User: How does an antibody grip a mostly helical surface where positive and negative charges lie among nonpolar patches? Every polar group it buries gives up water and needs a new partner. The target is a DUF465 domain-containing protein from Comamonas, and the binder is an antibody Fv.

Target sequence: MFPEYRDQIADLRANDRNFSRLYDKHCALDQQVEQLVARKSNDLQLEIERLKKQKLAVKEQIYAMLVNAAPTMALKQYKNYMDQEWRETAAPMAYRTA

Starting binder: VH: QVQLQQSGAELVRPGTSVKMSCKAAGYTYFLVYMGWIKQRPGHGLEWIGDIDPDDSDANYNEKFKVKATLTADTSSVTAYMQLSSLTSEDSAIYYCTRDHTNSGEYWGQGTLVTVSA VL: DIVMTQSPSSLAMSVGQKVTLSCKSSQSLGNKYQRNTPYAWYQQKPGQSPKMLVYFASKRHSGVPDRFIGSGSGTDFTLTISSVQAEDLADYFCQQGRKDPVTFGAGTKLELK

In silico complex, binder last:
């Protein structure tokens, strides 16, 4: 996740309570998504999509902290970073493949 | 305008438990934590912990980890705190908070707990 | 735990005077990679909940008058009230949010002389 910020991420995980708990939440969500996807069940698809939305929101907040941006700006700045392959607004998110 | 409505004052006996609530008006942003703070005369403000009501991710001050239990109801955007094994040292005003970038951005009106024999 | 030490514990003054409140943390709140220092000031009037005045050491919260000025870095932080009004008579608390547990100063009581 954000390989160009590797040293900054390591420092903030150890030294900033707000960053540390966001990073841990992303890791937990990532593991949950992987576990559900591995089951290959159509009954789980809505839950997988819900978790992916949460994971993306957490990743956007992590990016906001890495660039010292206010949380309300995270979506706009994150979009530029991800080469604008994914689009999201303040309205409920449409699910998209990355 | 974010408003936090806390449950009413409690008069309770030592050794019992009490559970108080804090309801946020309207919908909150994802990753908004709801915090709890104790205030006693002469002891200042003490952070008890916080909880994300969306997934019940709770964080505790080690000093309060046995005393307090934080839970939440996502659909009603309500945080709860239960205090166990009450003593006179638990008599205080307990505030809930709603946090964005920092702890304590918005505060509820407080819940007075009085522990008396 | 990071200890937040406020001074003075109380201060009496007249309307219109400039006030400077001090808070010192037992550890630096700075970070090489995160310039936003999670440091805040709160005002509490009798019978009321605390209200945030300043966050990130120097940013005024919404609706806070321009006379409230937060500054400082590292271990030394101040709240300045450039021209005190009668409505500013309250207790003032500093707070750090860098490390768990979140901790507050013991407060400074601002009184009318």
């Amino acid at each position: 996740m954000f390989p160009e910020y590797r040293d900054q991420i390591a420092d903030l995980r150890a030294n900033d309570r707000n960053f540390s708990r966001l990073y841990d939440k992303h890791c937990a969500l990532d593991q949950q998504v992987e576990q559900l996807v591995a089951r290959k069940s159509n009954d789980l698809q809505l839950e997988i999509e819900r978790l992916k939305k949460q994971k993306l929101a957490v990743k956007e907040q992590i990016y906001a902290m890495l660039v010292n941006a206010a949380p309300t700006m995270a979506l706009k700045q994150y979009k530029n970073y991800m080469d604008q392959e994914w689009r999201e607004t303040a309205a409920p998110m449409a699910y998209r493949t990355a | 305008q974010v408003q936090l409505q806390q449950s009413g004052a409690e008069l309770v006996r030592p050794g019992t438990s009490v559970k108080m609530s804090c309801k946020a008006a309207g919908y909150t942003y994802f990753l908004v934590y709801m915090g709890w703070i104790k205030q006693r005369p002469g002891h200042g403000l003490e952070w008890i912990g916080d909880i994300d009501p969306d997934d019940s991710d709770a964080n505790y001050n080690e000093k309060f980890k046995v005393k307090a239990t934080l839970t939440a109801d996502t659909s009603s955007v309500t945080a709860y705190m239960q205090l166990s094994s009450l003593t006179s040292e638990d008599s205080a005003i307990y505030y809930c908070t709603r946090d964005h970038t920092n702890s304590g951005e918005y505060w509820g009106q407080g819940t007075l707990v009085t522990v008396s024999a | 735990d990071i200890v937040m030490t406020q001074s003075p514990s109380s201060l009496a003054m007249s309307v219109g005077q400039k006030v400077t409140l001090s808070c010192k943390s037992s550890q630096s709140l700075g970070n090489k990679y995160q310039r936003n220092t999670p440091y805040a000031w709160y005002q509490q009037k009798p019978g009321q909940s605390p209200k945030m005045l300043v966050y990130f050491a120097s940013k005024r919260h919404s609706g806070v008058p321009d006379r409230f000025i937060g500054s400082g870095s590292g271990t030394d932080f101040t709240l300045t009230i450039s021209s005190v009004q009668a409505e500013d008579l309250a207790d003032y608390f500093c707070q750090q949010g860098r490390k768990d547990p979140v901790t507050f100063g013991a407060g400074t009581k601002l009184e009318l002389k």

Expert: All structures and binding outcomes here come from a predictive model, not from measurement. H: and L: mark the binder's heavy and light chains, each numbered sequentially, and target residues have no prefix. At the start, acidic residues in CDR-H2 pair with Arg17, Arg21 and Lys25, CDR-H1 lies against Leu22 and Val58, and the light chain meets the stretch from Gln8 to Asn18. Each step is compared with the parent sequence, the best design up to then.

User: What comes of valine in place of H:Leu31, phenylalanine in place of both H:Tyr33 and L:Lys99, and serine in place of L:Asn31?

Expert: The set is predicted to improve binding and becomes the parent sequence. In CDR-H1, H:Val31 keeps Leu22 and Lys25, releases Val58 and makes a backbone hydrogen bond to Gln61. H:Phe33 stays against Arg21 without the tyrosine's bond to Lys25. L:Ser31 loses the bond to Asp11, while L:Phe99 rests on Asn15 as lysine did. The pose shifts, bringing H:Tyr29 and H:Phe30 onto Glu60. No single mutation can take the credit.

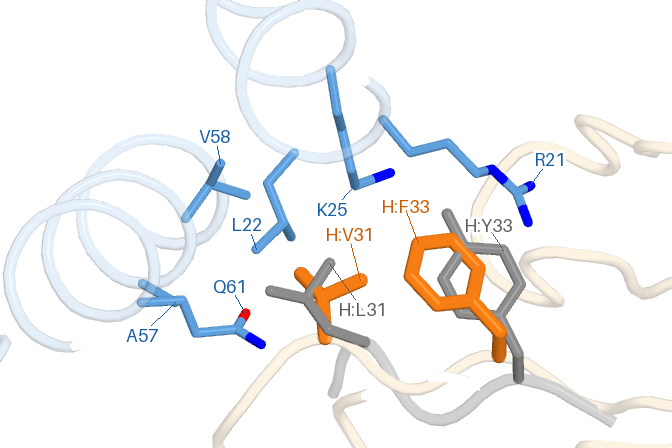
Valine in place of H:Leu31 and phenylalanine in place of H:Tyr33 near Arg21, Leu22, Lys25 and Gln61, with old side chains gray, new ones orange and target residues blue. These views use one predicted model apiece and draw its polar contacts as dashes; the description keeps to bonds found in a majority of the models.

User: And leucine in place of H:Tyr27, phenylalanine in place of H:Tyr29, glutamate in place of L:Pro38 and serine in place of L:Gly97?

Expert: This variant underperforms in silico. H:Phe29 loses the tyrosine's contacts with Ala57 and Glu60, and position 27 is unengaged either way. L:Glu38 and L:Ser97 add hydrogen bonds to Asn18, but the glutamate sits near the like charge of Asp16. That repulsion or the loosened CDR-H1 could outweigh the new bonds.

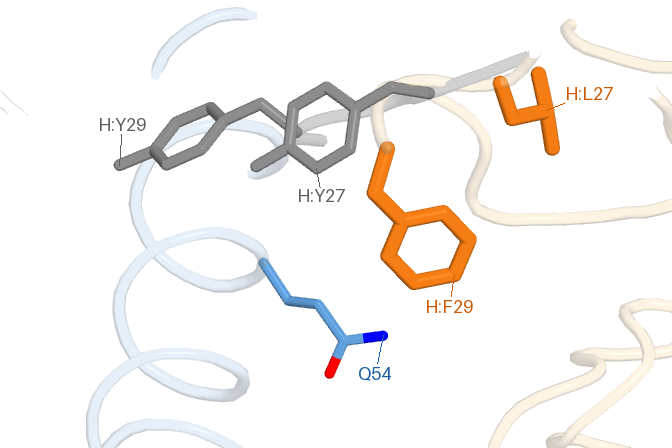
Leucine in place of H:Tyr27 and phenylalanine in place of H:Tyr29 with Gln54, the old binder overlaid on the new pose.

User: What about glutamine in place of L:Arg98, in CDR-L3?

Expert: It is predicted to stabilize the complex and is carried forward. The arginine's salt bridge to Asp16 goes, but glutamine lies against Asn15, hydrogen bonds to its backbone and preserves the main-chain bond with Arg17. Elsewhere, H:Tyr29 reaches Leu75 and L:Ser31 bonds to Asp11, though some other CDR-L1 bonds lapse. A neutral amide may simply fit better beside the positive Arg17.

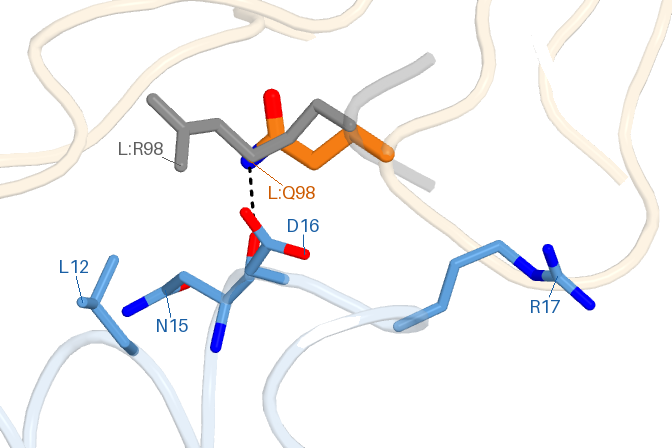
Glutamine in place of L:Arg98 beside Asn15, Asp16 and Arg17.

User: How does threonine in place of H:Phe30 fare?

Expert: It brings a predicted loss. The ring lies across Glu60, Gln61, Ala64, Pro71 and Leu75, whereas threonine finds no lasting partner. The binder moves, and H:Tyr29 leaves Ala57 and Glu60. Threonine is probably too small to cover this partly nonpolar patch.

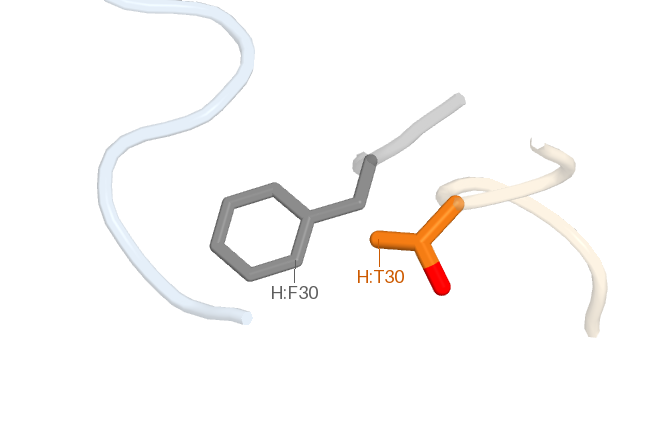
Threonine in place of H:Phe30, the old binder overlaid on the new pose, with no target residue near enough to draw.

User: And asparagine in place of L:Lys59, in CDR-L2?

Expert: Predicted binding is essentially unchanged, so the parent sequence stays. Neither side chain holds on to the target. The pose does shift, and H:Phe30 leaves Pro71 and Leu75, which suggests that those particular contacts are not indispensable.

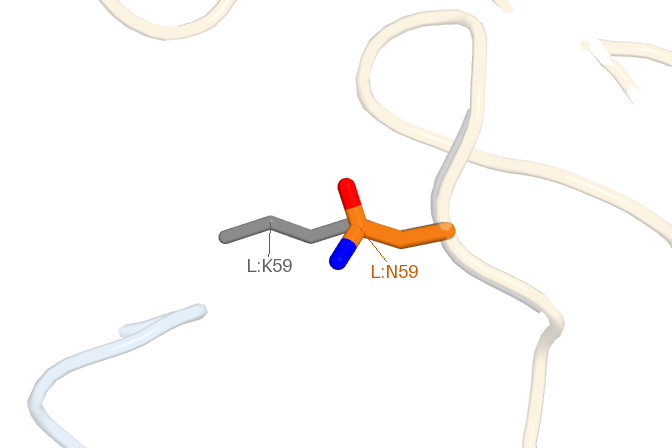
Asparagine in place of L:Lys59, the old binder overlaid on the new pose, with no target residue in range.

User: What about phenylalanine in place of H:Tyr29, threonine in place of H:Phe30, alanine in place of H:Thr101 and lysine in place of L:Gln98?

Expert: The predicted loss is large, and the model cannot place the binder reliably. In the parent sequence, the two rings cover the region around Glu60, L:Gln98 holds Asn15, and H:Thr101 only grazes Asn18. Disturbing both chains' footholds may be too much, but there are no dependable new contacts to show it.

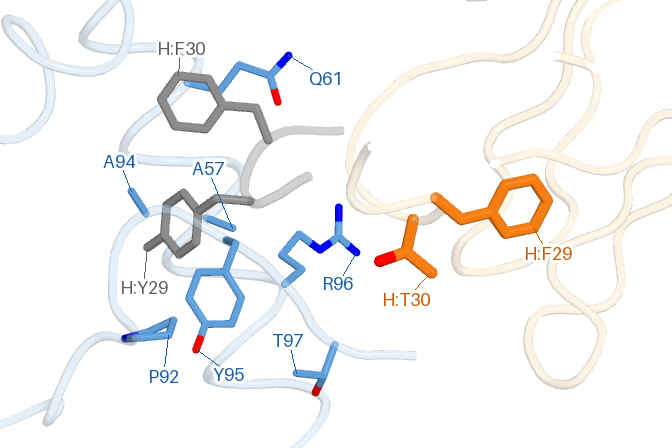
Phenylalanine in place of H:Tyr29 and threonine in place of H:Phe30, overlaid on the earlier pose near Ala57, Gln61 and Arg96.

User: What does phenylalanine in place of H:Tyr29 do alone?

Expert: It is predicted to impair binding severely. Tyrosine touches Ala57, Leu75, Pro92, Ala94 and Arg96 and hydrogen bonds to Glu60. Phenylalanine, lacking only the hydroxyl, keeps none of these, and H:Val31 also slips off Leu22 and Lys25. The bond to Glu60 plausibly pins the ring in position.

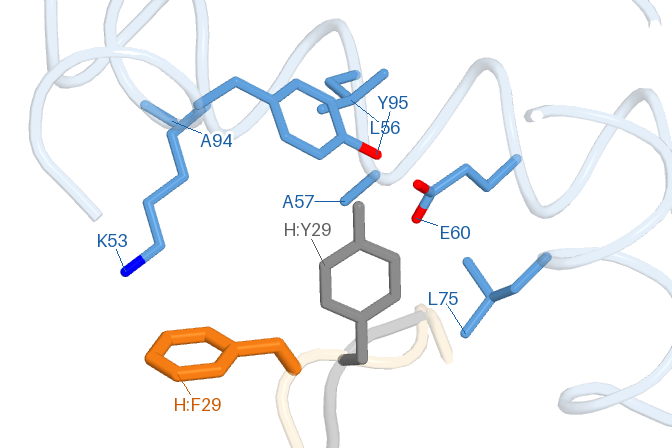
Phenylalanine in place of H:Tyr29 among Ala57, Glu60, Leu75 and Ala94.

User: And lysine in place of H:Asp57, in CDR-H2?

Expert: The charge reversal makes no real difference in silico and is not kept. Aspartate forms salt bridges with Arg21 and Lys25, while lysine engages neither. H:Asp54 picks up Lys25, so neighboring acids seem able to compensate.

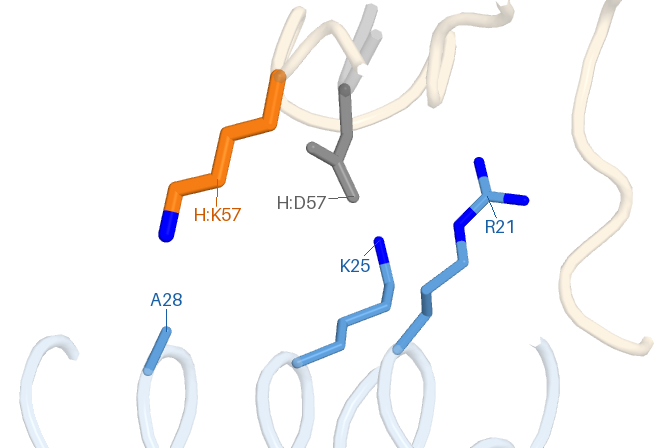
Lysine in place of H:Asp57 near Arg21 and Lys25.

User: How about arginine in place of H:Tyr29?

Expert: This mutation is predicted to destabilize the complex. Arginine could in principle pair with Glu60, yet it settles on nothing, and H:Phe30 leaves Glu60, Pro71 and Leu75 as the pose shifts. A flexible cation appears to be a poor substitute for the tyrosine ring.

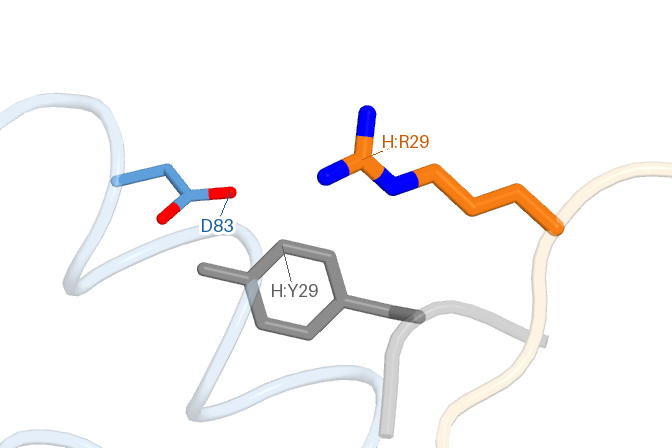
Arginine in place of H:Tyr29 with Asp83, the old binder overlaid on the new pose.

User: What follows from glutamine in place of H:Phe33, glutamate in place of H:Asp57, histidine in place of L:Ser31 and aspartate in place of L:Gly97?

Expert: Together they underperform the parent sequence in silico. L:Asp97 gains a salt bridge to Arg17 and bonds to Asn18, and L:His31 touches Asp11 and Asn15 without serine's hydrogen bond. However, H:Gln33 gives up Arg21 and Leu22, H:Glu57 loses the aspartate's salt bridges, and H:Tyr29 leaves Glu60. The heavy-chain losses probably dominate.

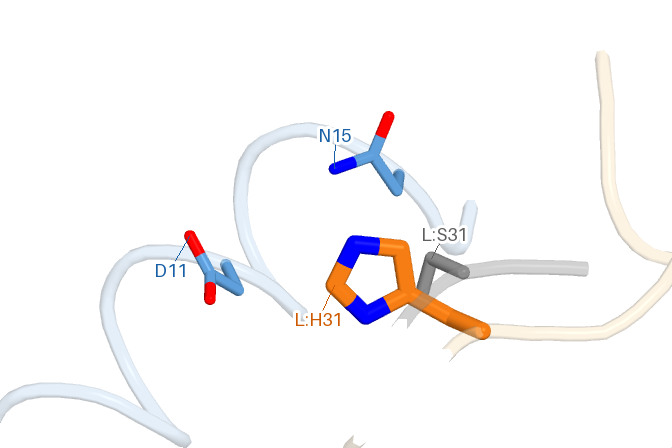
Histidine in place of L:Ser31 beside Asp11 and Asn15.

User: And serine in place of H:Asn59?

Expert: The prediction is about level, and the parent sequence stands. Asparagine rests against Arg21, while the shorter serine only brushes Arg17 and Arg21. This CDR-H2 contact seems to contribute little.

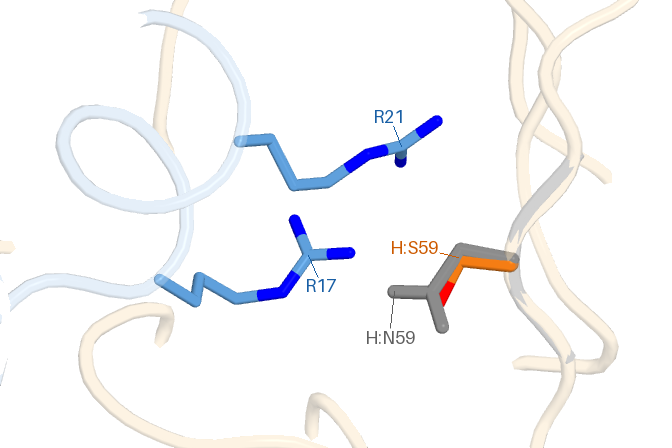
Serine in place of H:Asn59 near Arg17 and Arg21, the old binder overlaid on the new pose.

User: What about phenylalanine in place of H:Tyr29, threonine in place of H:Phe30, isoleucine in place of H:Asn102 and leucine in place of L:Gln34?

Expert: The combination is predicted to impair binding. Both CDR-H1 positions disengage, and H:Ile102 loses a faint contact with Asn18. L:Leu34 still touches Leu12 and Asp16 but cannot hydrogen bond as glutamine does. The contacts do not explain why this costs less than H:Phe29 alone.

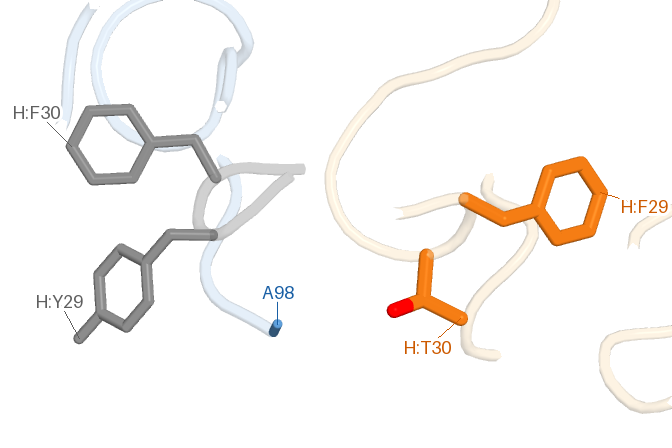
Phenylalanine in place of H:Tyr29 and threonine in place of H:Phe30 with Ala98, the old binder overlaid on the new pose.

User: How does tryptophan in place of H:Tyr29 compare?

Expert: It underperforms in silico. The larger ring retains none of tyrosine's contacts, and H:Phe30 loses Glu60 and Leu75 in the shifted pose. Tryptophan can donate a hydrogen bond, but presumably not from the position that Glu60 requires.

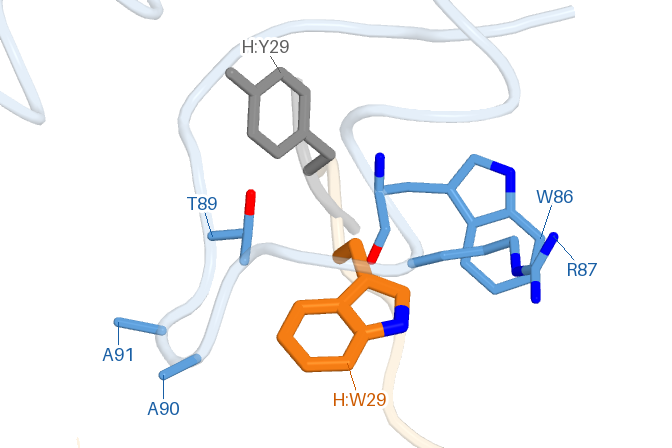
Tryptophan in place of H:Tyr29 near Trp86, Arg87 and Thr89, the old binder overlaid on the new pose.

User: And aspartate in place of H:Phe33?

Expert: The complex is predicted to be strongly destabilized. Phenylalanine lies against Arg21 and Leu22. Aspartate forms no salt bridge with that arginine and only skims Ala74 and Lys76 in a new pose, with H:Tyr29 off Glu60. The site likely wants a ring against the leucine and the arginine's hydrocarbon stem.

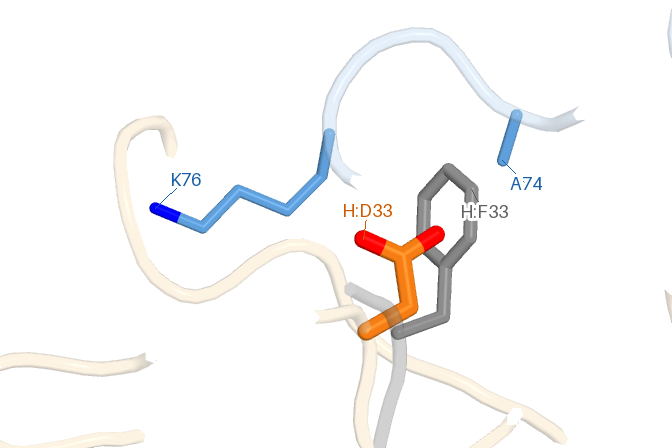
Aspartate in place of H:Phe33 near Ala74 and Lys76, the old binder overlaid on the new pose.

User: What about alanine in place of H:Tyr29?

Expert: A predicted loss results. With ring and hydroxyl gone, the position makes no stable contact, and its neighbors H:Phe30 and H:Val31 shed contacts too. Tyrosine seems to help seat the whole loop, though it is unclear why alanine costs less than phenylalanine.

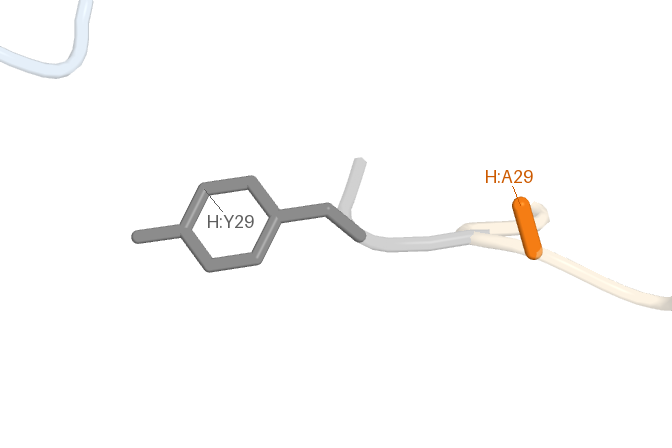
Alanine in place of H:Tyr29, the old binder overlaid on the new pose, with no target residue close enough to show.

User: And alanine in place of L:Ser31, in CDR-L1?

Expert: Predicted binding holds steady, and the mutation is not adopted. Alanine keeps Asn15 but loses serine's hydrogen bond to Asp11. L:Lys32 gains a backbone bond to the same aspartate, which may make up for it.

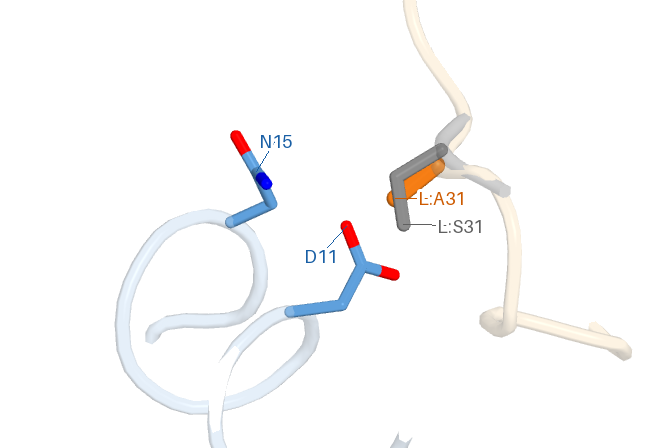
Alanine in place of L:Ser31 next to Asp11 and Asn15.

User: What comes of serine in place of H:Phe30, glutamate in place of H:Phe33, valine in place of L:Tyr33 and histidine in place of L:Gln34?

Expert: The variant underperforms badly in silico, with no trustworthy pose. It removes both heavy-chain phenylalanines at the interface, along with the tyrosine covering Asp7, Gln8 and Asp11 and the glutamine bonded to Asp16. Lost aromatic packing is a likely cause, but the light-chain mutations cannot be judged separately.

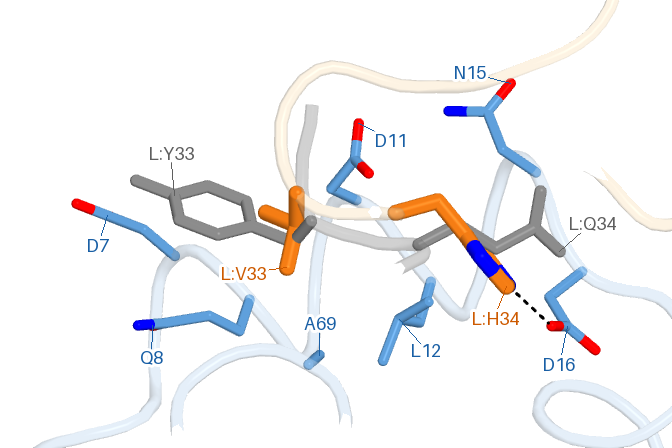
Valine in place of L:Tyr33 and histidine in place of L:Gln34 near Gln8, Asp11, Leu12 and Asp16.

User: And asparagine in place of H:Tyr29, histidine in place of H:Phe30, serine in place of H:Asp54 and glycine in place of H:Asn102?

Expert: These are predicted to destabilize the complex. The pose shifts and none of the new residues engages the target. H:Asp54 and H:Asn102 only graze Gln54 and Asn18 in the parent sequence, so the loss probably comes from replacing the two well-packed rings with smaller polar groups.

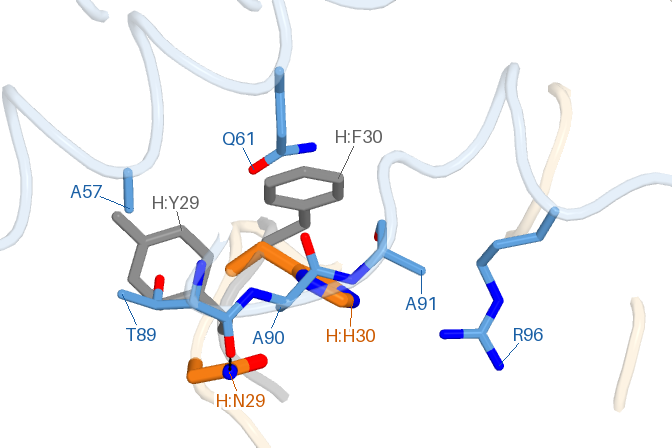
Asparagine in place of H:Tyr29 and histidine in place of H:Phe30 near Ala57, Gln61 and Arg96, the old binder overlaid on the new pose.

User: Which design is best overall, and what does this target want?

Expert: It is the design from the third step, carrying H:Val31, H:Phe33, L:Ser31, L:Gln98 and L:Phe99. It outperforms the starting binder in silico, with a moderately confident predicted interface.

Final binder: VH: QVQLQQSGAELVRPGTSVKMSCKAAGYTYFVVFMGWIKQRPGHGLEWIGDIDPDDSDANYNEKFKVKATLTADTSSVTAYMQLSSLTSEDSAIYYCTRDHTNSGEYWGQGTLVTVSA VL: DIVMTQSPSSLAMSVGQKVTLSCKSSQSLGSKYQRNTPYAWYQQKPGQSPKMLVYFASKRHSGVPDRFIGSGSGTDFTLTISSVQAEDLADYFCQQGQFDPVTFGAGTKLELK

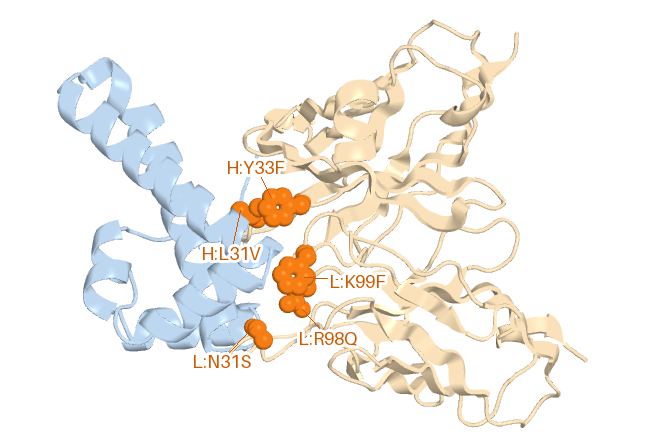
The final complex, with the target pale blue, the binder pale orange and side chains that differ from the start as orange spheres.

The predictions favor an aromatic CDR-H1: tyrosine at H:29 to pack and bond to Glu60, phenylalanine at H:30 over Gln61 and Ala64, and phenylalanine at H:33 against Arg21 and Leu22. In the light chain, they prefer neutral glutamine to arginine at L:98, beside Asn15 and Arg17.

H:Asp50, H:Asp52, H:Asp55 and L:Asp100 pair with the basic patch of Arg17, Arg21 and Lys25, although their individual worth is untested. H:57, H:59, L:31 and L:59 each tolerate a substitution without predicted gain. The models argue against replacing H:Tyr29, even with another aromatic, against small polar residues at H:30 and against acids at H:33. New polar contacts elsewhere do not rescue designs that lose these CDR-H1 rings.